# Minibinder variants against a Flavobacterium TonB C-terminal domain-containing protein

The surface that the binder covers on this TonB C-terminal domain-containing protein from Flavobacterium includes a β-strand near the end of the target chain, the face of a neighbouring helix, and an N-terminal stretch rich in isoleucine and proline. Charged and polar side chains lie among the nonpolar ones.

Target sequence: MKKILFIVLAFFAMQFTHAQAPLSSIIPIPFEIVENQPIFPGGNNEFIKFVGKNFKTPDDENFTGGLLKVTFVIETDGTISDVKILKDIGYGSVAEIKRVLSLCPKWTPGIQNDKPVRVIYTLPVNIRV

Starting minibinder, 73 residues: SVEFIGESGDINVDILKDKLKKGKDRDVAEELLAMLKETRDKLSKIEDPDAKKLEKSVIKKIEELEKALKENQ

Backbone model:
């Protein structure tokens, strides 16, 4: 009886003593303003090459190209999450960019005020035919 | 044949300010400004010292970008 009460009180006390991540680390910071930008392995040129190499252009006679625009979050552990579509061009391009982003190696995370932060990256993909 | 062209690059507010002086990328700067304002609004709702410090930094970037957009109309 009393041992169960101590276990419940200890669990409750642990909730109050656990350090919580600062709420500011939840809001992703735009890539354009973060103090130290996230870095793809080998640099931003390598990211562009990676996307270009892996992205399969739609193979449809009616596809005339266009602008696919997405955002994604580079997490504090360097992984990619939260892919959102700002401008779609159809032809399965949304599924394809999500697949390509899922192949990313870990990035070096962004730094703000000497702490790793979540960063939102805007990626325009111009496809020409 | 089909060509893939990625336009993502190293971009920041200072690069955008220079491009605005050359009469370029006004739409990119306006999109960033909207994103910065959304970020500011989200941070303003958080009662946390780190969030307030970040909010101040975002406000400074908003002011810089608004000034550049106004000066280069």
């Amino acid at each position: 009886m009393k041992k169960i009460l101590f276990i419940v009180l200890a669990f409750f006390a642990m909730q109050f003593t656990h350090a919580q991540a600062p709420l500011s680390s939840i809001i992703p910071i735009p890539f354009e303003i973060v103090e130290n930008q996230p870095i793809f392995p080998g640099g931003n040129n390598e990211f562009i090459k990676f996307v270009g190499k892996n992205f399969k252009t739609p193979d449809d006679e009616n596809f005339t190209g266009g602008l696919l625009k997405v955002t994604f979050v580079i997490e504090t552990d360097g992984t990619i999450s939260d892919v959102k579509i700002l401008k779609d061009i159809g032809y399965g391009s949304v599924a394809e960019i999500k697949r390509v982003l899922s192949l990313c190696p870990k990035w070096t995370p962004g730094i703000q005020n000497d702490k790793p932060v979540r960063v939102i990256y805007t990626l325009p993909v111009n496809i020409r035919v | 044949s089909v060509e893939f062209i990625g336009e993502s690059g190293d971009i920041n507010v200072d690069i955008l300010k220079d491009k605005l002086k050359k009469g370029k990328d006004r739409d990119v700067a306006e999109e960033l400004l909207a994103m910065l304002k959304e970020t500011r609004d989200k941070l303003s709702k958080i009662e946390d010292p780190d969030a307030k410090k970040l909010e101040k930094s975002v406000i400074k970037k908003i002011e810089e970008l608004e000034k550049a957009l106004k000066e280069n109309q």

The binder's first strand and the following loop run beside target Y121, V125, N126 and R128. Its second and third helices cover target I27, I29, P30 and I33, with salt bridges to target K69 and K115. Each step mutates the current lead, meaning the best design so far, and is compared with it. All structures and outcomes are computed, and none has been confirmed by experiment.

## The N-terminal strand, the first helix and the connecting loops

Step 1 makes V2E, and predicted affinity falls. Binder V2, in the first strand, only grazes target T57, and with glutamate there the binder cannot be placed reliably. A charge may be unwelcome at this site, although so light a contact explains little.

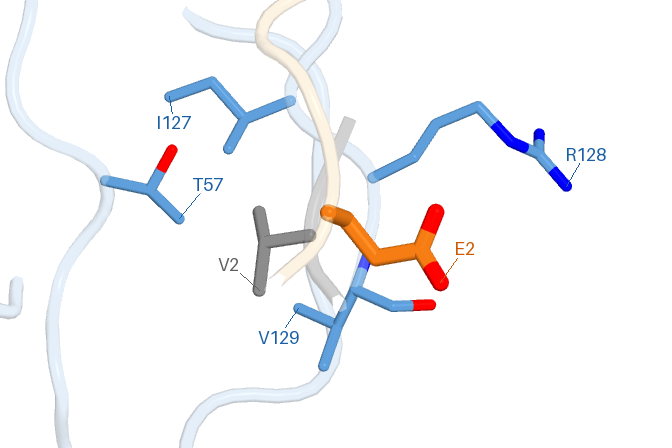
V2E near target T57, I127 and R128, with the old side chain in gray, the new one in orange and target residues in blue. Here and below, any dashes link polar atoms that lie close in one sampled model; the description keeps to bonds found in a majority of the models.

In step 2, E3D and I11V together leave predicted affinity about level. Binder E3 lies against target R128 and forms a salt bridge with it. The shorter D3 keeps the bridge and hydrogen bonds to target N126, including backbone to backbone. In the loop, V11 retains the backbone hydrogen bond to target Q37 but gives up isoleucine's contact with target E32. Gains and losses may cancel, and the pair is not kept.

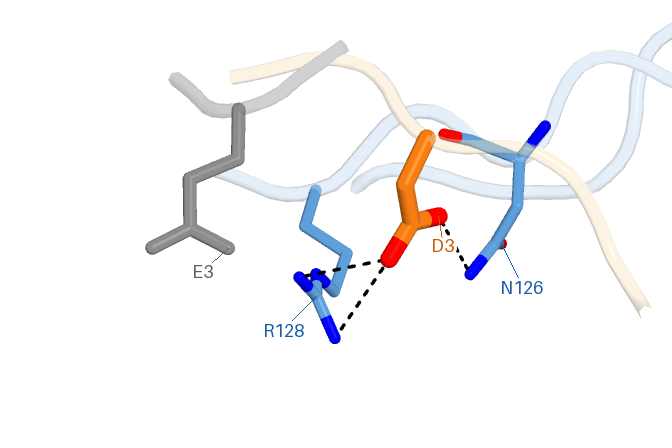
E3D beside target N126 and R128, with the old binder laid onto the new pose.

With V13N, step 3 gives what is expected to be a much weaker binder. V13, in the binder's first helix, brushes target E32 and I33, whereas the variant has no dependable placement. Asparagine is polar and a poor helix former, so the cost may lie in the binder's own structure.

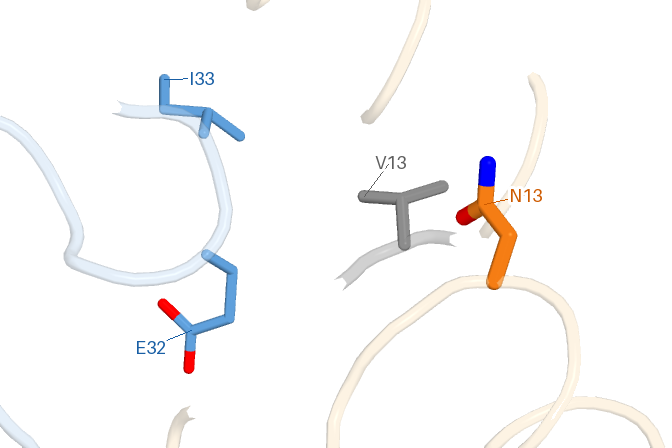
V13N with target E32 and I33.

Step 4 combines S1V, F4W and L54I, and predicted affinity drops. Binder S1 has no steady partner, F4 rests on target V51 and V125, and L54 in the third helix meets target I29 and Q112. The new pose is uncertain. Tryptophan may be too bulky, or β-branched isoleucine may suit the helix less well, but the effects cannot be separated.

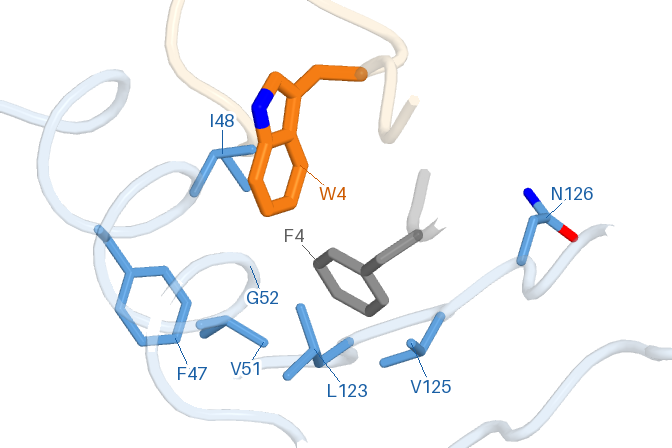
F4W laid onto the earlier pose, among target F47, I48, V51, L123 and V125.

V2I, N12F and I46L follow in step 5, where predicted affinity falls sharply. Binder V2 and N12 make only glancing contacts, the latter with target E32 and Q37, while I46, in a loop between helices, sits against target L23 and I27. Without a trustworthy model of the new complex, no single mutation can be blamed.

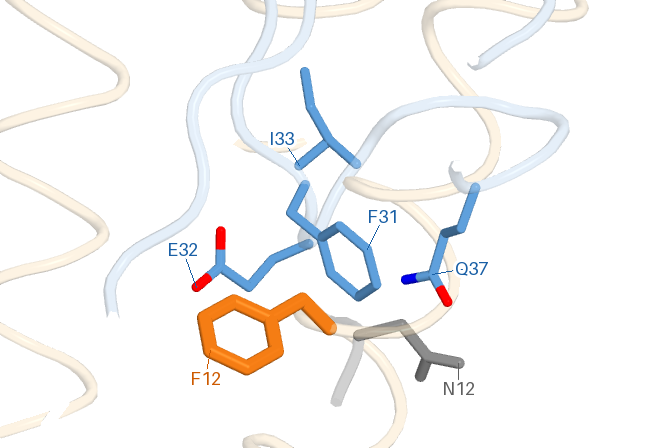
N12F laid onto the earlier pose, near target F31, E32, I33 and Q37.

Step 6 tests N12D alone, and the variant is expected to be a weaker binder. The mutation puts a negative charge in the binder loop close to target E32. Repulsion is a plausible cause, though the pose is too uncertain to show it.

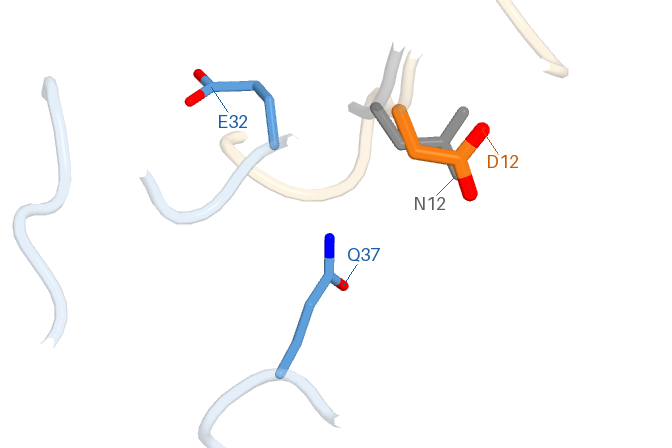
N12D beside target E32 and Q37.

For D48L with D50Y, in step 7, predicted affinity declines. Binder D48 skims target L23 and S24, and D50 in the third helix forms a salt bridge with target K115. No clear binding mode emerges for the variant. Tyrosine cannot replace that charge pair, which may account for some of the loss.

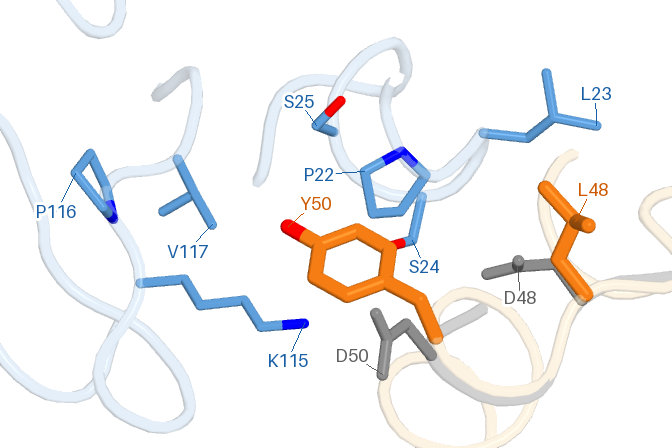
D48L and D50Y laid onto the earlier pose, near target L23, S24 and K115.

Step 8 introduces V13R, which lowers predicted affinity. Arginine could in principle pair with target E32, which valine only just reaches, but the complex is not modelled with confidence. Since asparagine also does poorly, binder position 13 appears to prefer a compact nonpolar side chain.

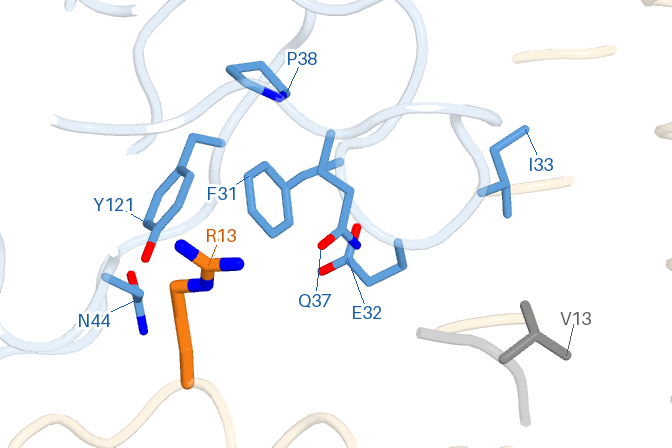
V13R laid onto the earlier pose, near target F31, E32, I33 and Q37.

## The long loop and the helical face

F4L, in step 9, leaves predicted affinity essentially unchanged. Like phenylalanine, leucine contacts target V51 and V125, and it also reaches target F47, I48 and L123. This hydrophobic patch between helix and strand seems to accept an aliphatic side chain as readily as an aromatic one. The wider contact brings no clear benefit, and the current lead keeps F4.

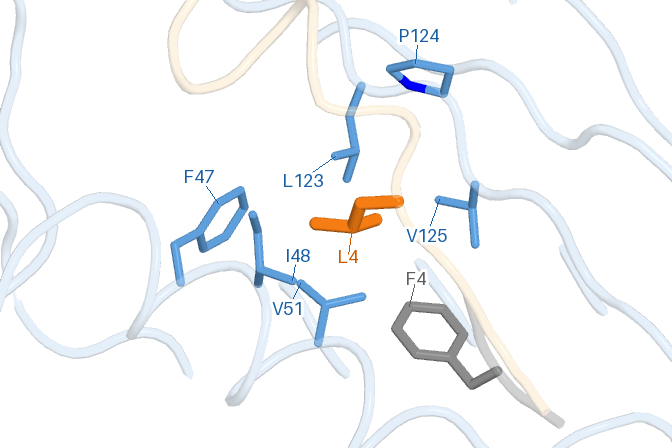
F4L among target F47, I48, V51, L123 and V125, with the old binder laid onto the new pose.

Step 10 makes D10L, with little change in predicted affinity. Binder D10 has no consistent target contact, whereas leucine settles against target F31. Nearby, binder S8 stops resting on target Y121, which may offset the new nonpolar contact. The mutation is not carried forward.

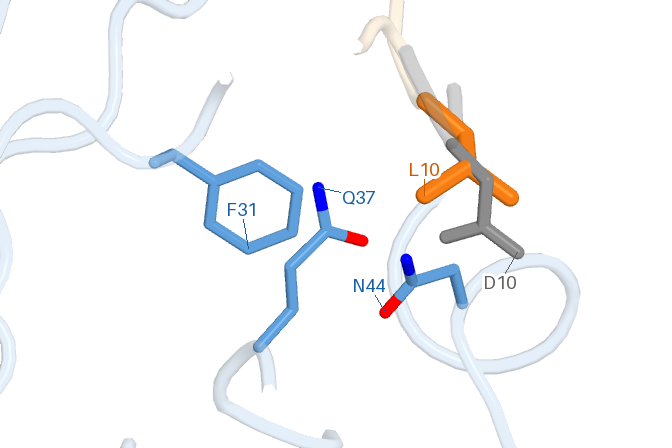
D10L with target F31, Q37 and N44.

Step 11 joins E3Y, N12K and D50M in a design expected to be a far weaker binder. It removes the acidic partners of target R128 and K115 and puts lysine at a marginal loop contact. Losing both salt bridges is a reasonable explanation, but there is no reliable pose to check it against.

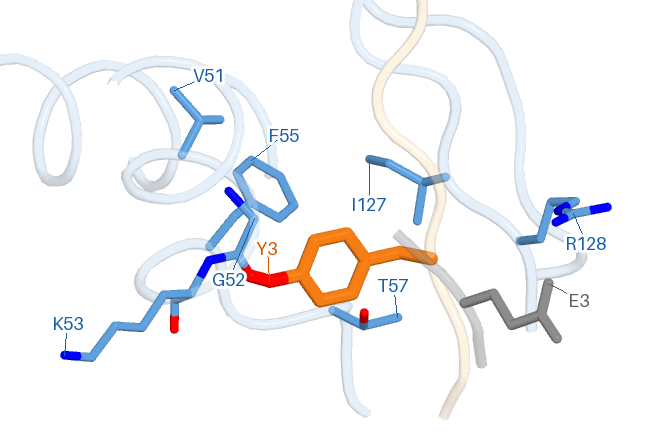
E3Y with target F55, T57, I127 and R128.

When step 12 pairs V13N with A51L, predicted affinity falls steeply. Binder A51, in the third helix, lies against target S24, and the variant's position on the target is unresolved. V13N alone already causes a large loss, so this says little about whether leucine fits at position 51.

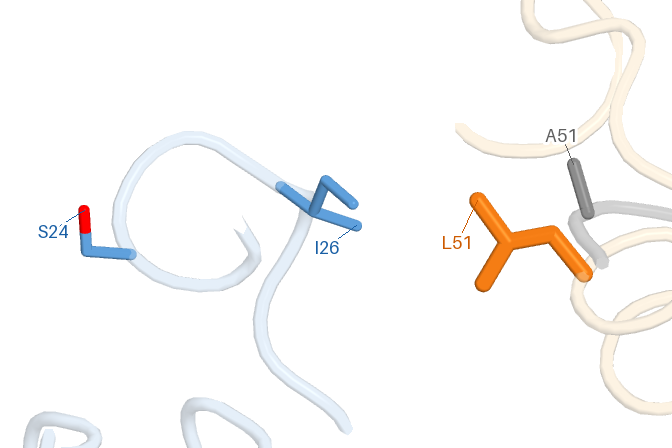
A51L beside target S24 and I26.

L43F and L54P make up step 13, and a much weaker binder is expected. Binder L43 in the second helix covers target I27, and L54 covers target I29 and Q112. The variant finds no convincing pose. Proline lacks the amide hydrogen that a helix needs and may distort the third helix, though crowding by phenylalanine could also contribute.

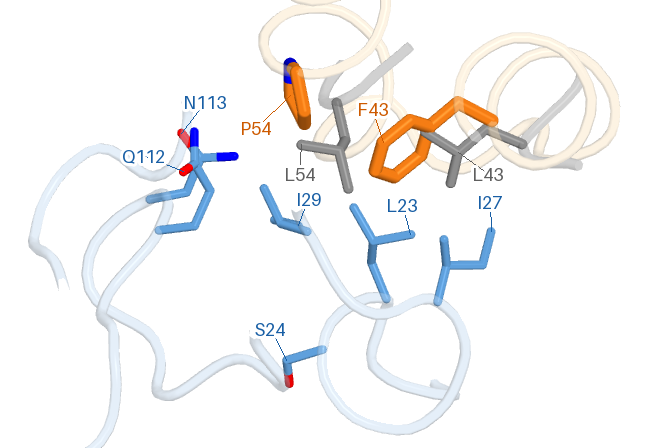
L43F and L54P near target L23, I27, I29 and Q112.

Step 14 makes I5P, and predicted affinity rises sharply. Binder I5, just past the first strand, leans on target N126, while proline lies against target P124. Binder S8 loses its packing against target Y121. This modest exchange hardly explains so large a gain. Proline's ring restricts the backbone and may hold the loop in a shape suited to the target strand. The variant becomes the current lead.

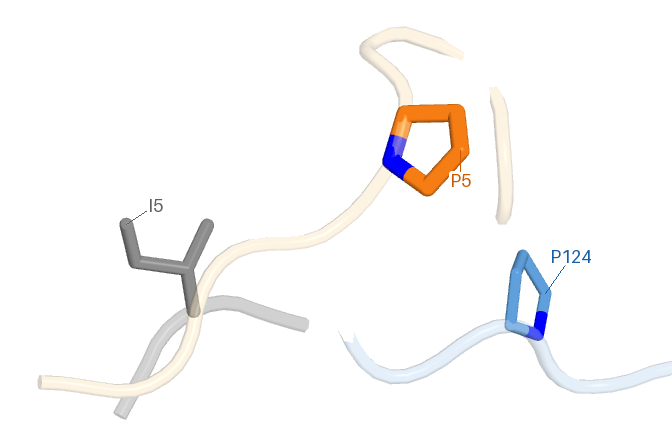
I5P beside target P124, with the old binder laid onto the new pose.

## Contacts around target E32, N44 and the C-terminal strand

Step 15 adds G9H, E31W and K61N to the current lead, and predicted affinity falls. Binder G9 makes a backbone hydrogen bond to target N44, whereas histidine lies across target N44, N45 and I48. Binder W31 trades the salt bridge to target K69 for contact with target L86 and T122, and N61 meets target I33 as lysine does. The added packing may not repay the lost polar bonds, although no mutation is isolated.

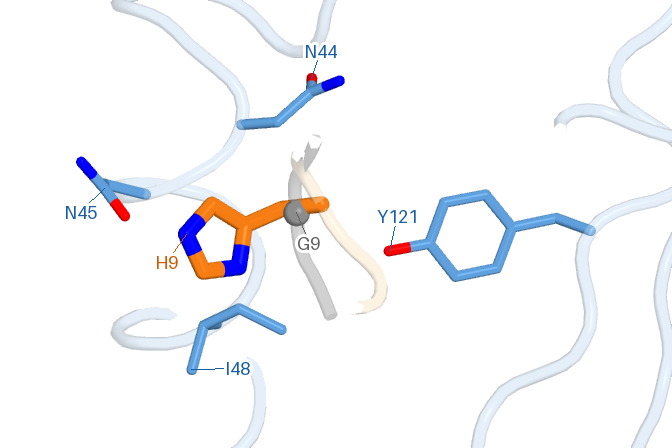
G9H with target N44, N45, I48 and Y121.

The step 16 variant, I11V with L32M, is expected to be a much weaker binder. Binder V11 loses the backbone hydrogen bond to target Q37 and scarcely reaches target E32, while M32 keeps leucine's contact with that glutamate. Binder L36, K53 and L54 lose contact with target P30, N113 and L23, respectively, suggesting that the helices shift. I11V is tolerated alongside E3D in step 2, so the cause may be methionine, the combination or the changed background.

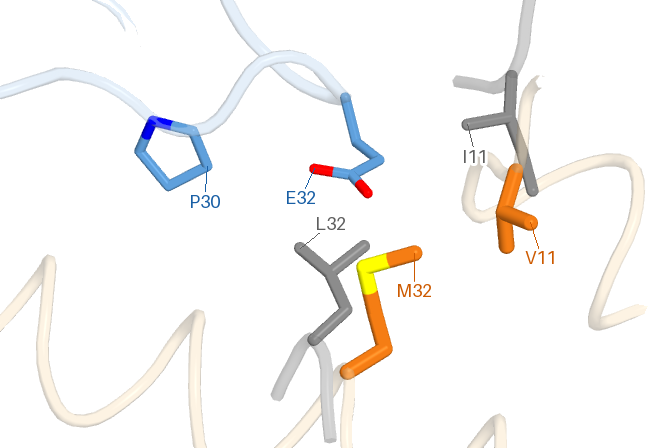
I11V and L32M near target P30 and E32.

In step 17, E3D is combined with E7T, and predicted affinity rises. Binder D3 preserves the backbone pairing with target N126 and the salt bridge to R128, and adds a hydrogen bond to N126. Where binder E7 has no steady partner, threonine touches target I48 and hydrogen bonds to target Y121. Binder V2 moves from target F55 to V125 and I127, while binder P5 leaves target P124 and I11 loses its bond to target Q37. The shorter side chains may seat this segment more closely, but neither can take sole credit. Both enter the current lead.

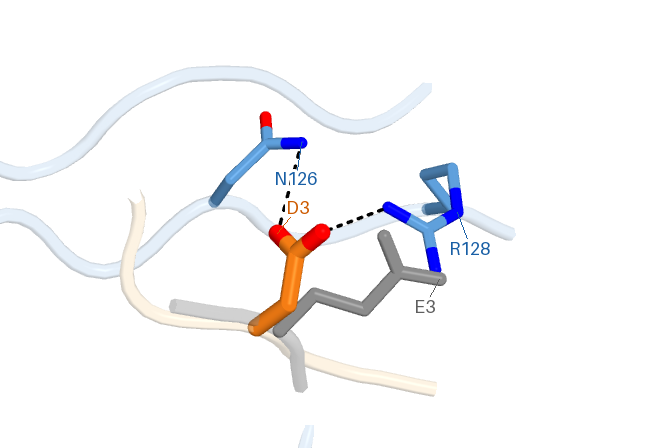
E3D with target N126 and R128.

Step 18 applies S8R and G9E, and predicted affinity falls a long way. In the current lead, binder S8 nestles against target F31 and Y121 and hydrogen bonds to target E32 and the T122 backbone. Arginine holds none of these contacts. Binder E9 touches target N44 in place of glycine's backbone bond to Y121, and binder T7 and D10 lose their hydrogen bonds to target Y121 and N44. The loop probably lies too close to the target to accommodate this pair of long, charged side chains.

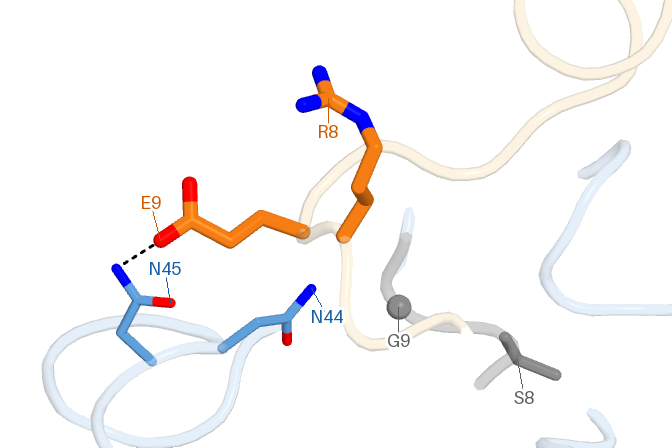
S8R and G9E near target N44 and N45, with the old binder laid onto the new pose.

Step 19 brings V2L, T7S and S57T, and the result is expected to be a stronger binder. Binder V2 contacts target V125 and I127, whereas the longer leucine spans target G52, F55 and I127. Binder S7 rests on target Y121 without threonine's hydrogen bond or its contact with target I48. Binder position 57, in the third helix, has no steady contact before or after. Leucine's nonpolar reach is a plausible source of the gain, but it is not tested alone. All three mutations are kept.

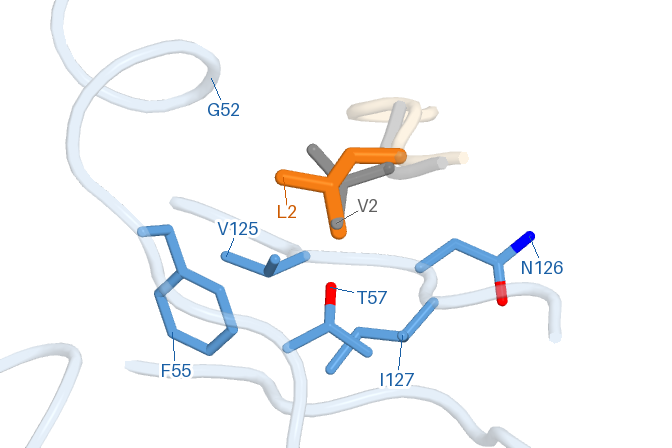
V2L among target G52, F55, V125 and I127.

## The whole interface

The step 19 design is the best of the series and is expected to be a far stronger binder than the start. It differs from the start by V2L, E3D, I5P, E7S and S57T.

Final sequence: SLDFPGSSGDINVDILKDKLKKGKDRDVAEELLAMLKETRDKLSKIEDPDAKKLEKTVIKKIEELEKALKENQ

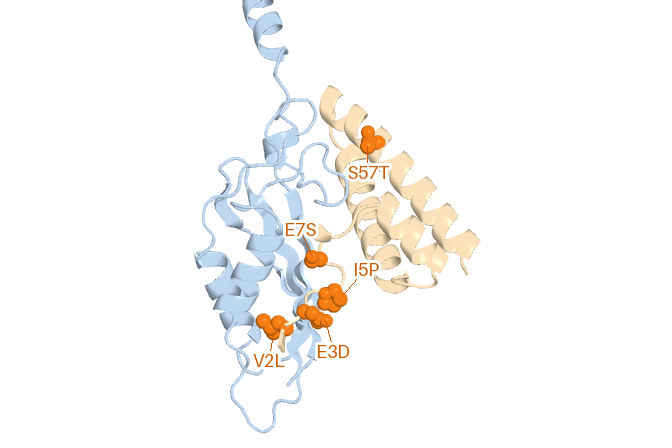
The final complex, with the target in pale blue, the binder in pale orange and side chains that differ from the start as orange spheres.

The predictions favor a binder whose N-terminal segment pairs, backbone to backbone, with target R128, N126 and T122. Leucine suits binder position 2, against target F55 and I127, and an acidic residue at 3 pairs with target R128. Phenylalanine or leucine at 4 covers target V51 and V125. Proline at 5 has the clearest support, since it raises predicted affinity greatly on its own. The loop beyond does best with small residues: serine or threonine at 7, serine at 8 and glycine at 9, all close to target Y121.

On the helical side, the favored design keeps binder M35, L36, L43, I46 and L54 as a nonpolar cover for target L23, I27, I29, P30 and I33. Binder I11 and L32 rest on target E32, and acidic residues at binder positions 31 and 50 meet target K69 and K115.

Single mutations argue against glutamate at binder position 2, aspartate at 12, and asparagine or arginine at 13. With less certainty, because the evidence comes from combined mutations, the predictions also disfavor long side chains at 8 and 9, proline within the third helix, and exchanging the salt bridges for nonpolar bulk.